# Fitting a minibinder to a WIYLD domain

A tyrosine sits among valines, a leucine and a phenylalanine on the helical surface of our target, a WIYLD domain-containing protein from the BOP clade. Beside this hydrophobic patch lie a lysine and several glutamates. We follow a 92-residue minibinder at this site, comparing each variant with the best design so far. Every structure and outcome here is computed, and none is measured.

Target sequence: MPRQRPKKGERRIDAAIDHFTPMGYATADVRAVVKKLLQVVYGGNDGWPFLEEDSYRVVQEALFEKQEQEDHQQQPHPHPQSHDAMKEV

Starting binder: SSELRKVIKELLENAIKFEQYIEESDLPESEKKILLRIFLHFIIRRLESIPGAEDDELVQELISFLRENIYNPDNVEEIIKVIKEILEEILQ

Co-folded model of the target and the binder:
């Protein structure tokens, strides 16, 4: 059987990005989460089958936690005085 | 068996690297717990794939410990240390 080489846009990372960006996740966040899981949790690219399992469930969990942290850290910063109280036009 | 020993060595190496990353990171505790949960699931899946693992008492002890700590880890770093200790005991 002829073996097809993956084209740009058809790599495993590209498939993960295509899965998540319609859900509203940024490409950079998907890349960062996938990289972190492969390097830190699975110890290398042999972890791809675990990432792809169950429709990327572990990637979804990590993306959700990352989004929750960003929303939590965007709670009111310790305010520079008065600046946010006086928004103009 | 030699397959068991090979997998346990690989998991121990992974646990050492994971521990170092967690200790050196500035991640919020909630993110450390998510990474730990994913790590524990990975270890369980690797251990259960080993022929004969269901008959090895230490392997089953490790699996039970992992399952107990997936959803309510009190101390990420302590859990990693216990994992390393059991993996090392299996290799004795």
């Amino acid at each position: 059987m002829p073996r097809q080489r993956p084209k740009k846009g058809e790599r495993r990372i590209d498939a993960a990005i295509d899965h998540f960006t319609p859900m509203g996740y940024a490409t950079a966040d998907v890349r960062a989460v996938v990289k972190k899981l492969l390097q830190v949790v699975y110890g290398g690219n042999d972890g791809w089958p675990f990432l792809e399992e169950d429709s990327y469930r572990v990637v979804q969990e990590a993306l959700f936690e990352k989004q929750e942290q960003e929303d939590h850290q965007q709670q009111p910063h310790p305010h520079p005085q008065s600046h946010d109280a006086m928004k103009e036009v | 068996s030699s397959e068991l020993r090979k997998v346990i060595k690989e998991l121990l190496e992974n646990a050492i690297k994971f521990e170092q990353y967690i200790e050196e990171s500035d991640l919020p505790e909630s993110e450390k717990k998510i990474l730990l949960r994913i790590f524990l699931h990975f270890i369980i899946r690797r251990l259960e794939s080993i022929p004969g693992a269901e008959d090895d008492e230490l392997v089953q002890e490790l699996i039970s410990f992992l399952r107990e700590n997936i959803y309510n880890p009190d101390n990420v770093e302590e859990i990693i240390k216990v994992i390393k200790e059991i993996l090392e005991e299996i290799l004795q």

The binder's first helix brings F18 and Y21 to the target. Its second helix runs along the site, with contacts from S30 through R45.

## 1. F18S

For F18S, predicted binding to the target is much lower. In the starting design, F18 of the binder's first helix rests against the target's V40 and V41. Serine is small and polar, so it probably leaves those valines without their hydrophobic partner. The variant cannot be placed on the target with confidence, which leaves its contacts unknown.

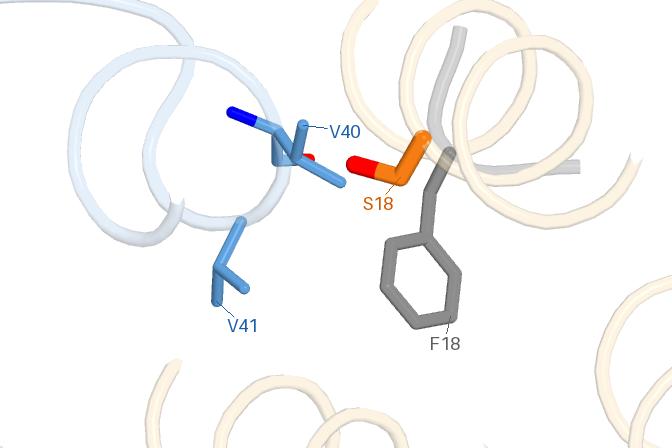
F18S laid onto the earlier design's pose, with the old side chain in gray, the new one in orange and the target's V40 and V41 in blue. Here and below, any dashes link polar atoms that lie close in one sampled model; only those that persist from model to model count as bonds in the text.

## 2. Y21M

The Y21M variant's modelled grip on the target is far looser than before. Y21, a turn further along the first helix, lies against the target's V40. Methionine is hydrophobic too, but a flexible chain may be a poor replacement for a broad, rigid ring. That remains an inference, since no reliable pose emerges.

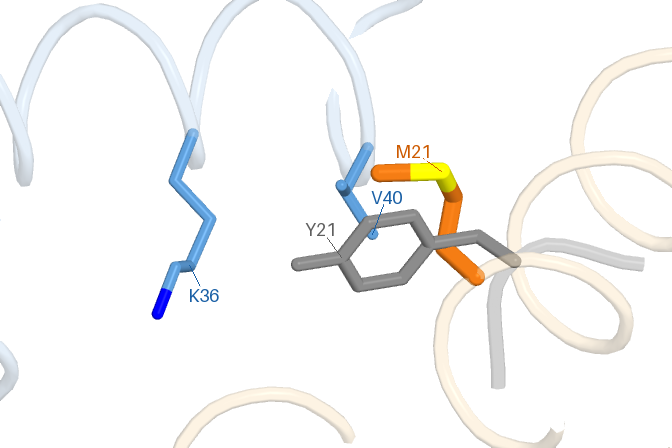
Y21M with the target's K36 and V40.

## 3. S30Y

The computed binding call for S30Y is a loss. S30, near the start of the binder's second helix, makes a hydrogen bond to the target's E65. Tyrosine also has a hydroxyl, but carries it much farther from the backbone, probably too far to make the same bond. The variant's position on the target is uncertain.

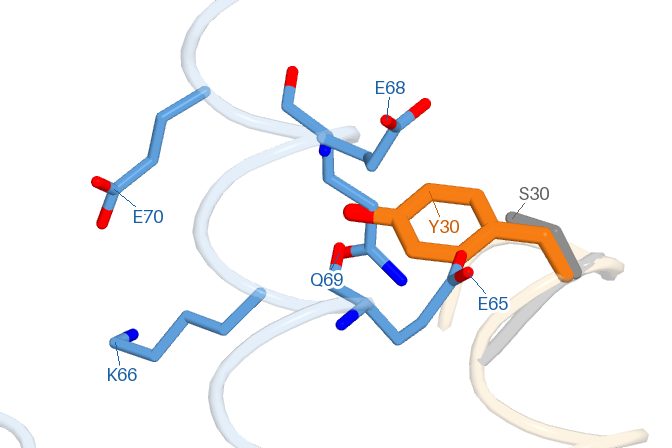
S30Y laid onto the earlier design's pose, near the target's E65, K66, E68, Q69 and E70.

## 4. F18Y

For F18Y, binding is predicted to be much lower. The substitution adds only a hydroxyl to the binder ring that meets the target's V40 and V41, yet no trustworthy pose results. The hydroxyl may be crowded or lack a polar partner. Together with F18S, this suggests that the position needs a side chain that is both large and nonpolar.

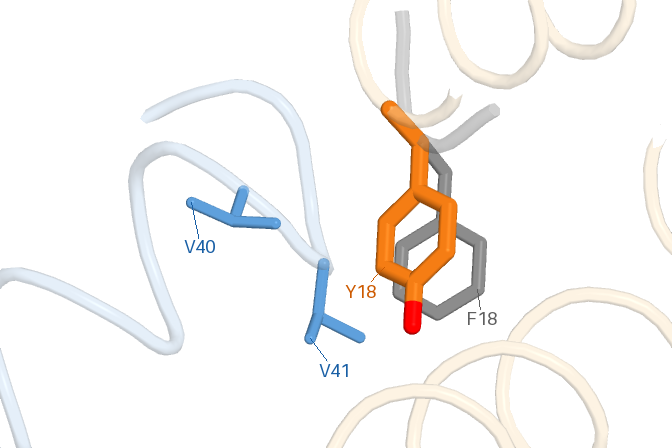
F18Y with the target's V40 and V41.

## 5. E31R

The E31R variant's predicted grip is far looser than before. E31, on the binder's second helix, forms a salt bridge with the target's K36 and leans against its E65. Arginine reverses the charge, which would turn attraction to K36 into repulsion. This is a plausible cause, although the modelled arrangement is too uncertain to confirm it.

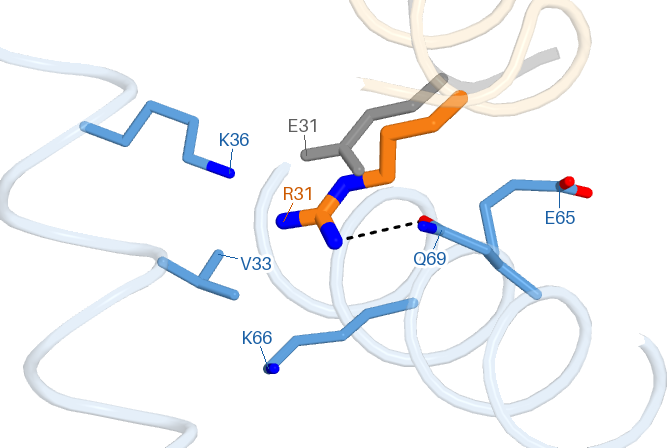
E31R among the target's V33, K36, E65, K66 and Q69.

## 6. L35E

The computed call for L35E is a large loss. L35, a turn further along the binder's second helix, nestles against the target's K36. A glutamate might seem a natural partner, but most of a lysine side chain is hydrocarbon, which suits leucine. Putting a charge in this snug spot may cost more than it returns. No dependable pose is available to check.

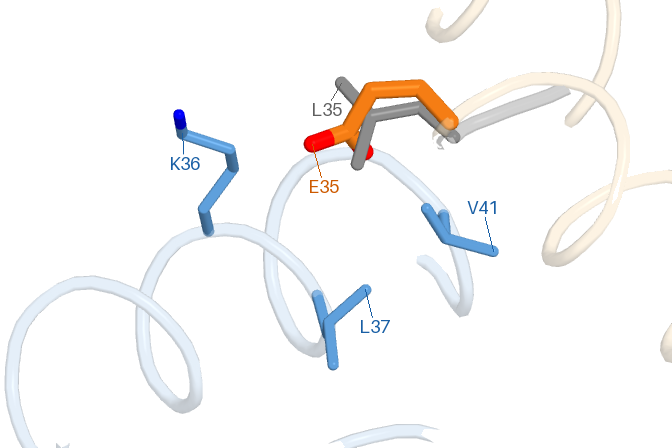
L35E laid onto the earlier design's pose, beside the target's K36, L37 and V41.

## 7. E77L

For E77L, predicted binding is higher. Position 77 is on the binder's fourth helix, and neither residue keeps a consistent contact with the target, so the contacts do not explain the gain. Leucine favors helices and might steady the binder's own fold, but that is speculation. E77L is carried forward in the best design so far.

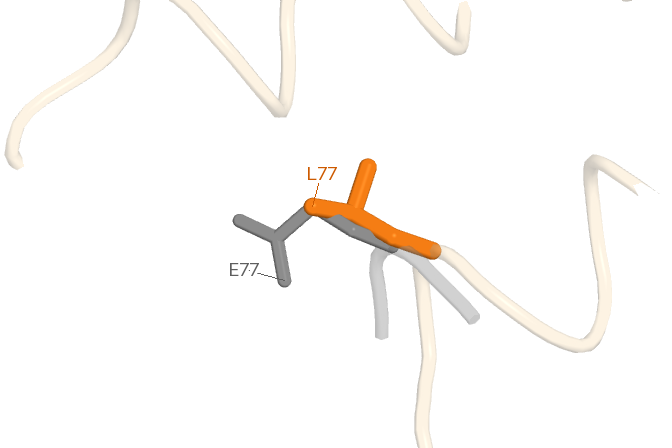
E77L, with no target residue close enough to be drawn.

## 8. N14S

The N14S variant's modelled grip is looser than before. In the best design so far, N14 on the first helix forms a hydrogen bond to the backbone of the target's Y42. Serine makes no lasting contact with the target. It can form hydrogen bonds, but it probably lacks the reach of asparagine's amide.

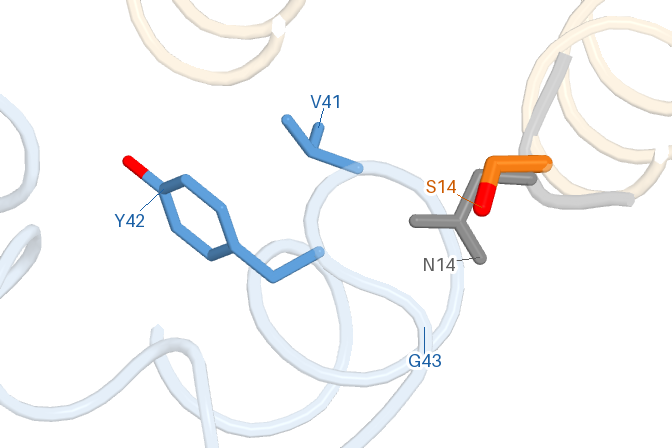
N14S near the target's V41, Y42 and G43.

## 9. E31Q

The predicted binding call for E31Q is a loss. Glutamine has nearly the shape of the binder's original glutamate and still rests against the target's E65, but the salt bridge to K36 is gone. Removing the charge hurts here, and reversing it hurt badly in E31R. Both results point to a need for negative charge opposite that lysine.

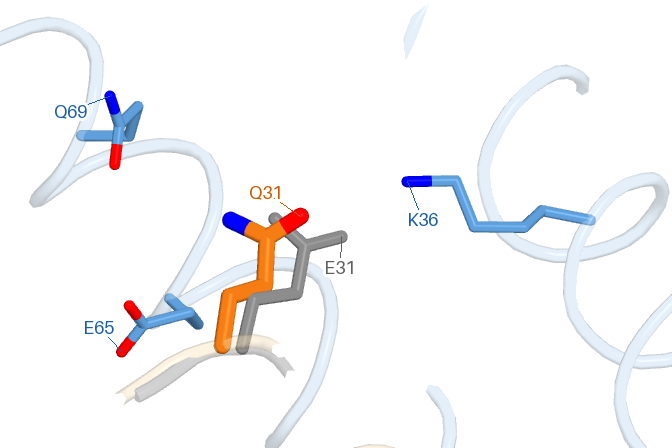
E31Q with the target's K36, E65 and Q69.

## 10. R45N

For R45N, computed binding is lower. R45, toward the far end of the binder's second helix, lies against the target's F50 and forms a salt bridge with E53 in a target loop. Asparagine keeps the contact with F50 but loses the bridge. Arginine's length and positive charge therefore seem to be what counts.

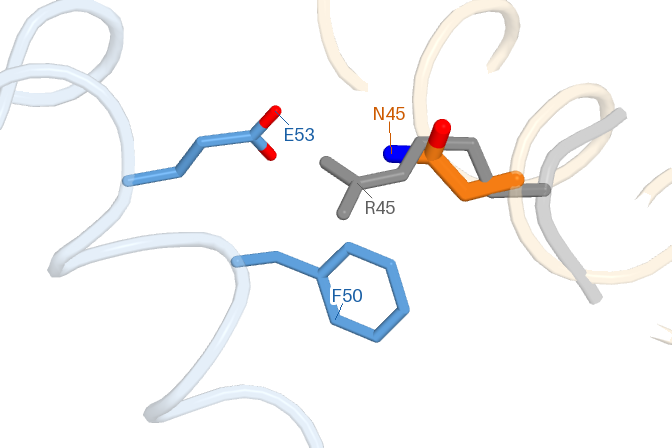
R45N with the target's F50 and E53.

## 11. R46Q

The R46Q variant's grip is predicted to be looser than before. R46, next along the same binder helix, only grazes the target's F50, and glutamine does the same. These contacts give no reason for the drop. The lost positive charge might matter at longer range, since the target is acidic nearby.

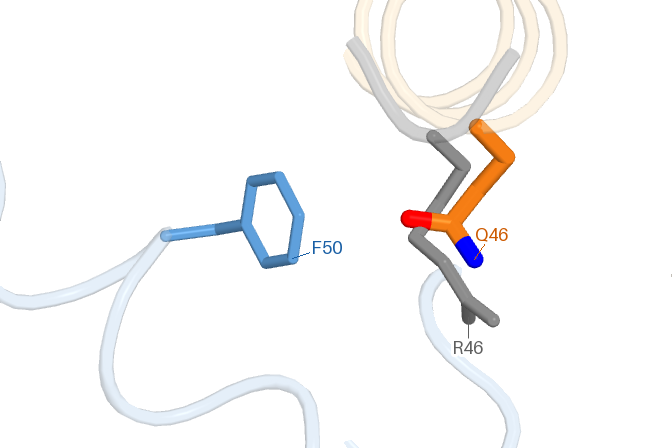
R46Q beside the target's F50.

## 12. F42Y

The computed binding call for F42Y is a gain. The binder's F42, on the second helix, sits against the target's Y42 and F50, and the new tyrosine keeps both aromatic partners. The contacts alone do not show why it does better, though its hydroxyl offers a chance of hydrogen bonding. The same addition fared badly at position 18, so surroundings evidently matter. F42Y joins E77L in the best design so far.

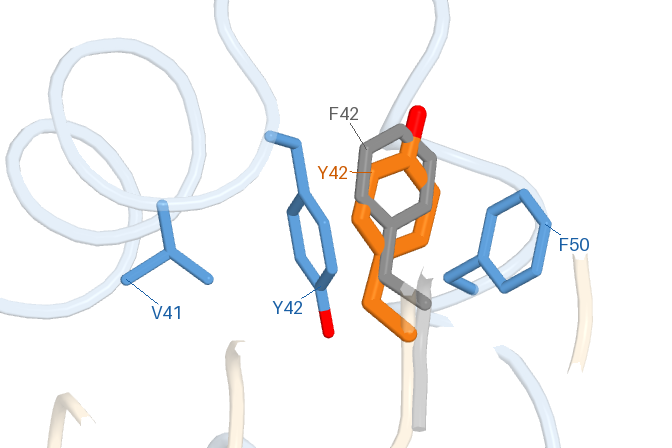
The binder's F42Y with the target's V41, Y42 and F50.

## 13. S30Y

For S30Y, now on top of E77L and F42Y, predicted binding is lower. This time there is a pose to inspect. The binder's tyrosine gives up serine's hydrogen bond to the target's E65 and settles against Q69. Elsewhere, the binder's P28 loses touch with Q69, and its L35 with the target's V41. The bulky ring appears to disturb its neighbors as well as sacrificing the bond.

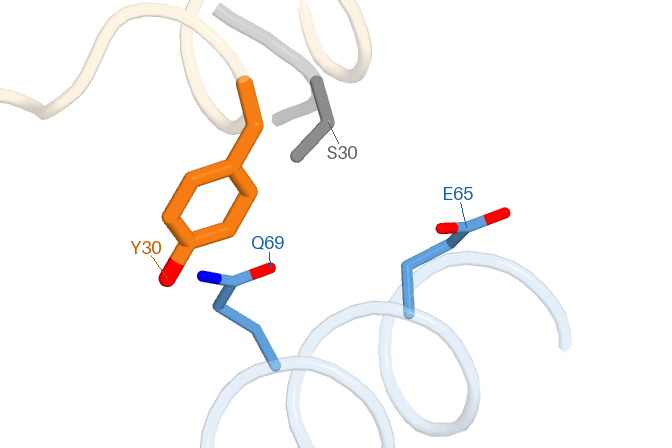
S30Y with the target's E65 and Q69.

## 14. I38Y

The I38Y variant's modelled grip is far looser than before. I38, midway along the binder's second helix, fits among the target's L37, V41, Y42 and V58. Tyrosine loses Y42 but reaches E61 and A62, making a hydrogen bond to the A62 backbone. The binder's R45 also comes to rest against the target's E53.

The price is paid across the interface. The binder's N14 loses a hydrogen bond to the target's V41 backbone, its S30 loses the bond to E65, and its P28 leaves Q69. The ring is probably too large for this hollow and shifts the whole binder.

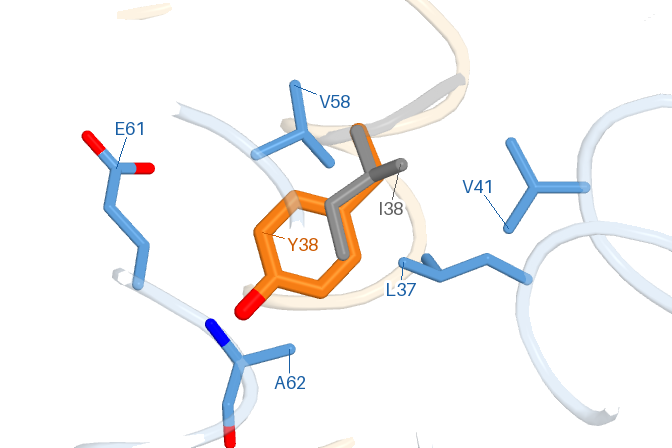
I38Y with the target's L37, V41, V58, E61 and A62, with the old binder laid onto the new pose.

## 15. I34L

The predicted call for I34L is a gain. I34, on the binder's second helix, touches the target's E65, while leucine touches both E61 and E65. Branching farther from the backbone may let it cover the hydrocarbon stems of these glutamates better.

The binder's E31 also gains a hydrogen bond to E65 involving the backbone, although their negative charges come close, and the binder's L35 loses contact with the target's V41. On balance the trade is favorable, and I34L is carried forward.

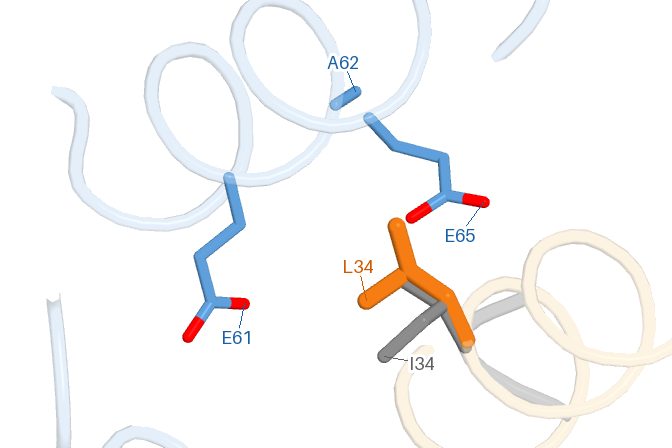
I34L with the target's E61, A62 and E65, with the old binder laid onto the new pose.

## 16. I38L

For I38L, predicted binding holds about steady. The binder's I38 now meets the target's V41, Y42 and V58. Leucine keeps the valines but loses Y42, and the binder's N14 loses its hydrogen bond to the V41 backbone. Given the I38Y result, the hollow seems to tolerate a change of branching much better than added bulk. With no clear gain, isoleucine stays.

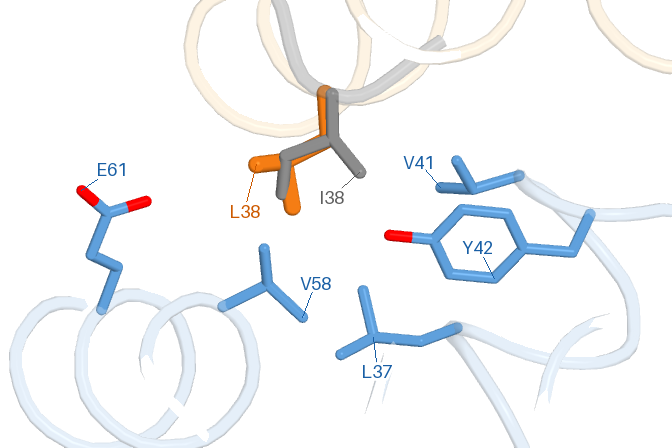
I38L with the target's L37, V41, Y42, V58 and E61.

## The resulting design

The overall best design carries E77L, F42Y and I34L. It is predicted to bind far better than the starting design, and its interface is modelled with confidence. In this complex, the binder's Y42 also forms a hydrogen bond to the backbone of the target's Y42, a possible reason for the benefit of F42Y.

Final binder: SSELRKVIKELLENAIKFEQYIEESDLPESEKKLLLRIFLHYIIRRLESIPGAEDDELVQELISFLRENIYNPDNVLEIIKVIKEILEEILQ

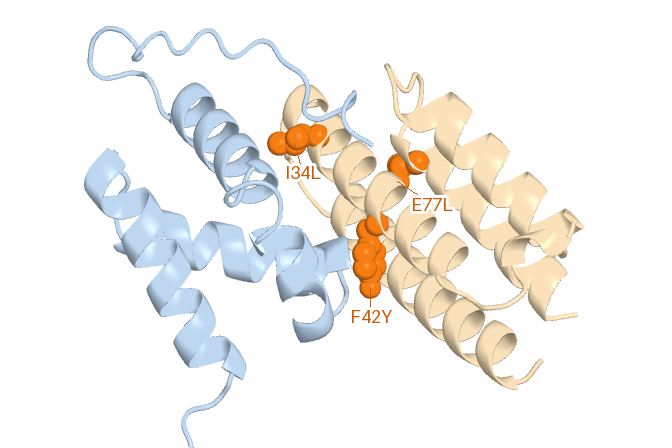
The whole final complex, with the target in pale blue, the binder in pale orange and the side chains that differ from the start as orange spheres.

## What this target wants

The predictions favor a closely fitted hydrophobic center. On the binder, that means phenylalanine at 18 and tyrosine at 21 against the target's V40, and isoleucine or leucine at 38 against V41 and V58. Tyrosine at binder position 42 suits the target's Y42 and F50, and leucine at 34 suits E61 and E65. The binder's F39 also meets V41, though it is never varied.

Around that center, they favor polar side chains with the matching charge and reach. The binder's E31 pairs with the target's K36, R45 with E53, S30 with E65, and N14 with the backbone of V41 and Y42. Leucine at binder position 77 and arginine at 46 are also preferred, for reasons the contacts leave open.

In the binder, the predictions argue against serine or tyrosine at 18, methionine at 21, a bulky ring at 30 or 38, and glutamate at 35. They also disfavor shortening N14 or giving up the charge on E31 or R45.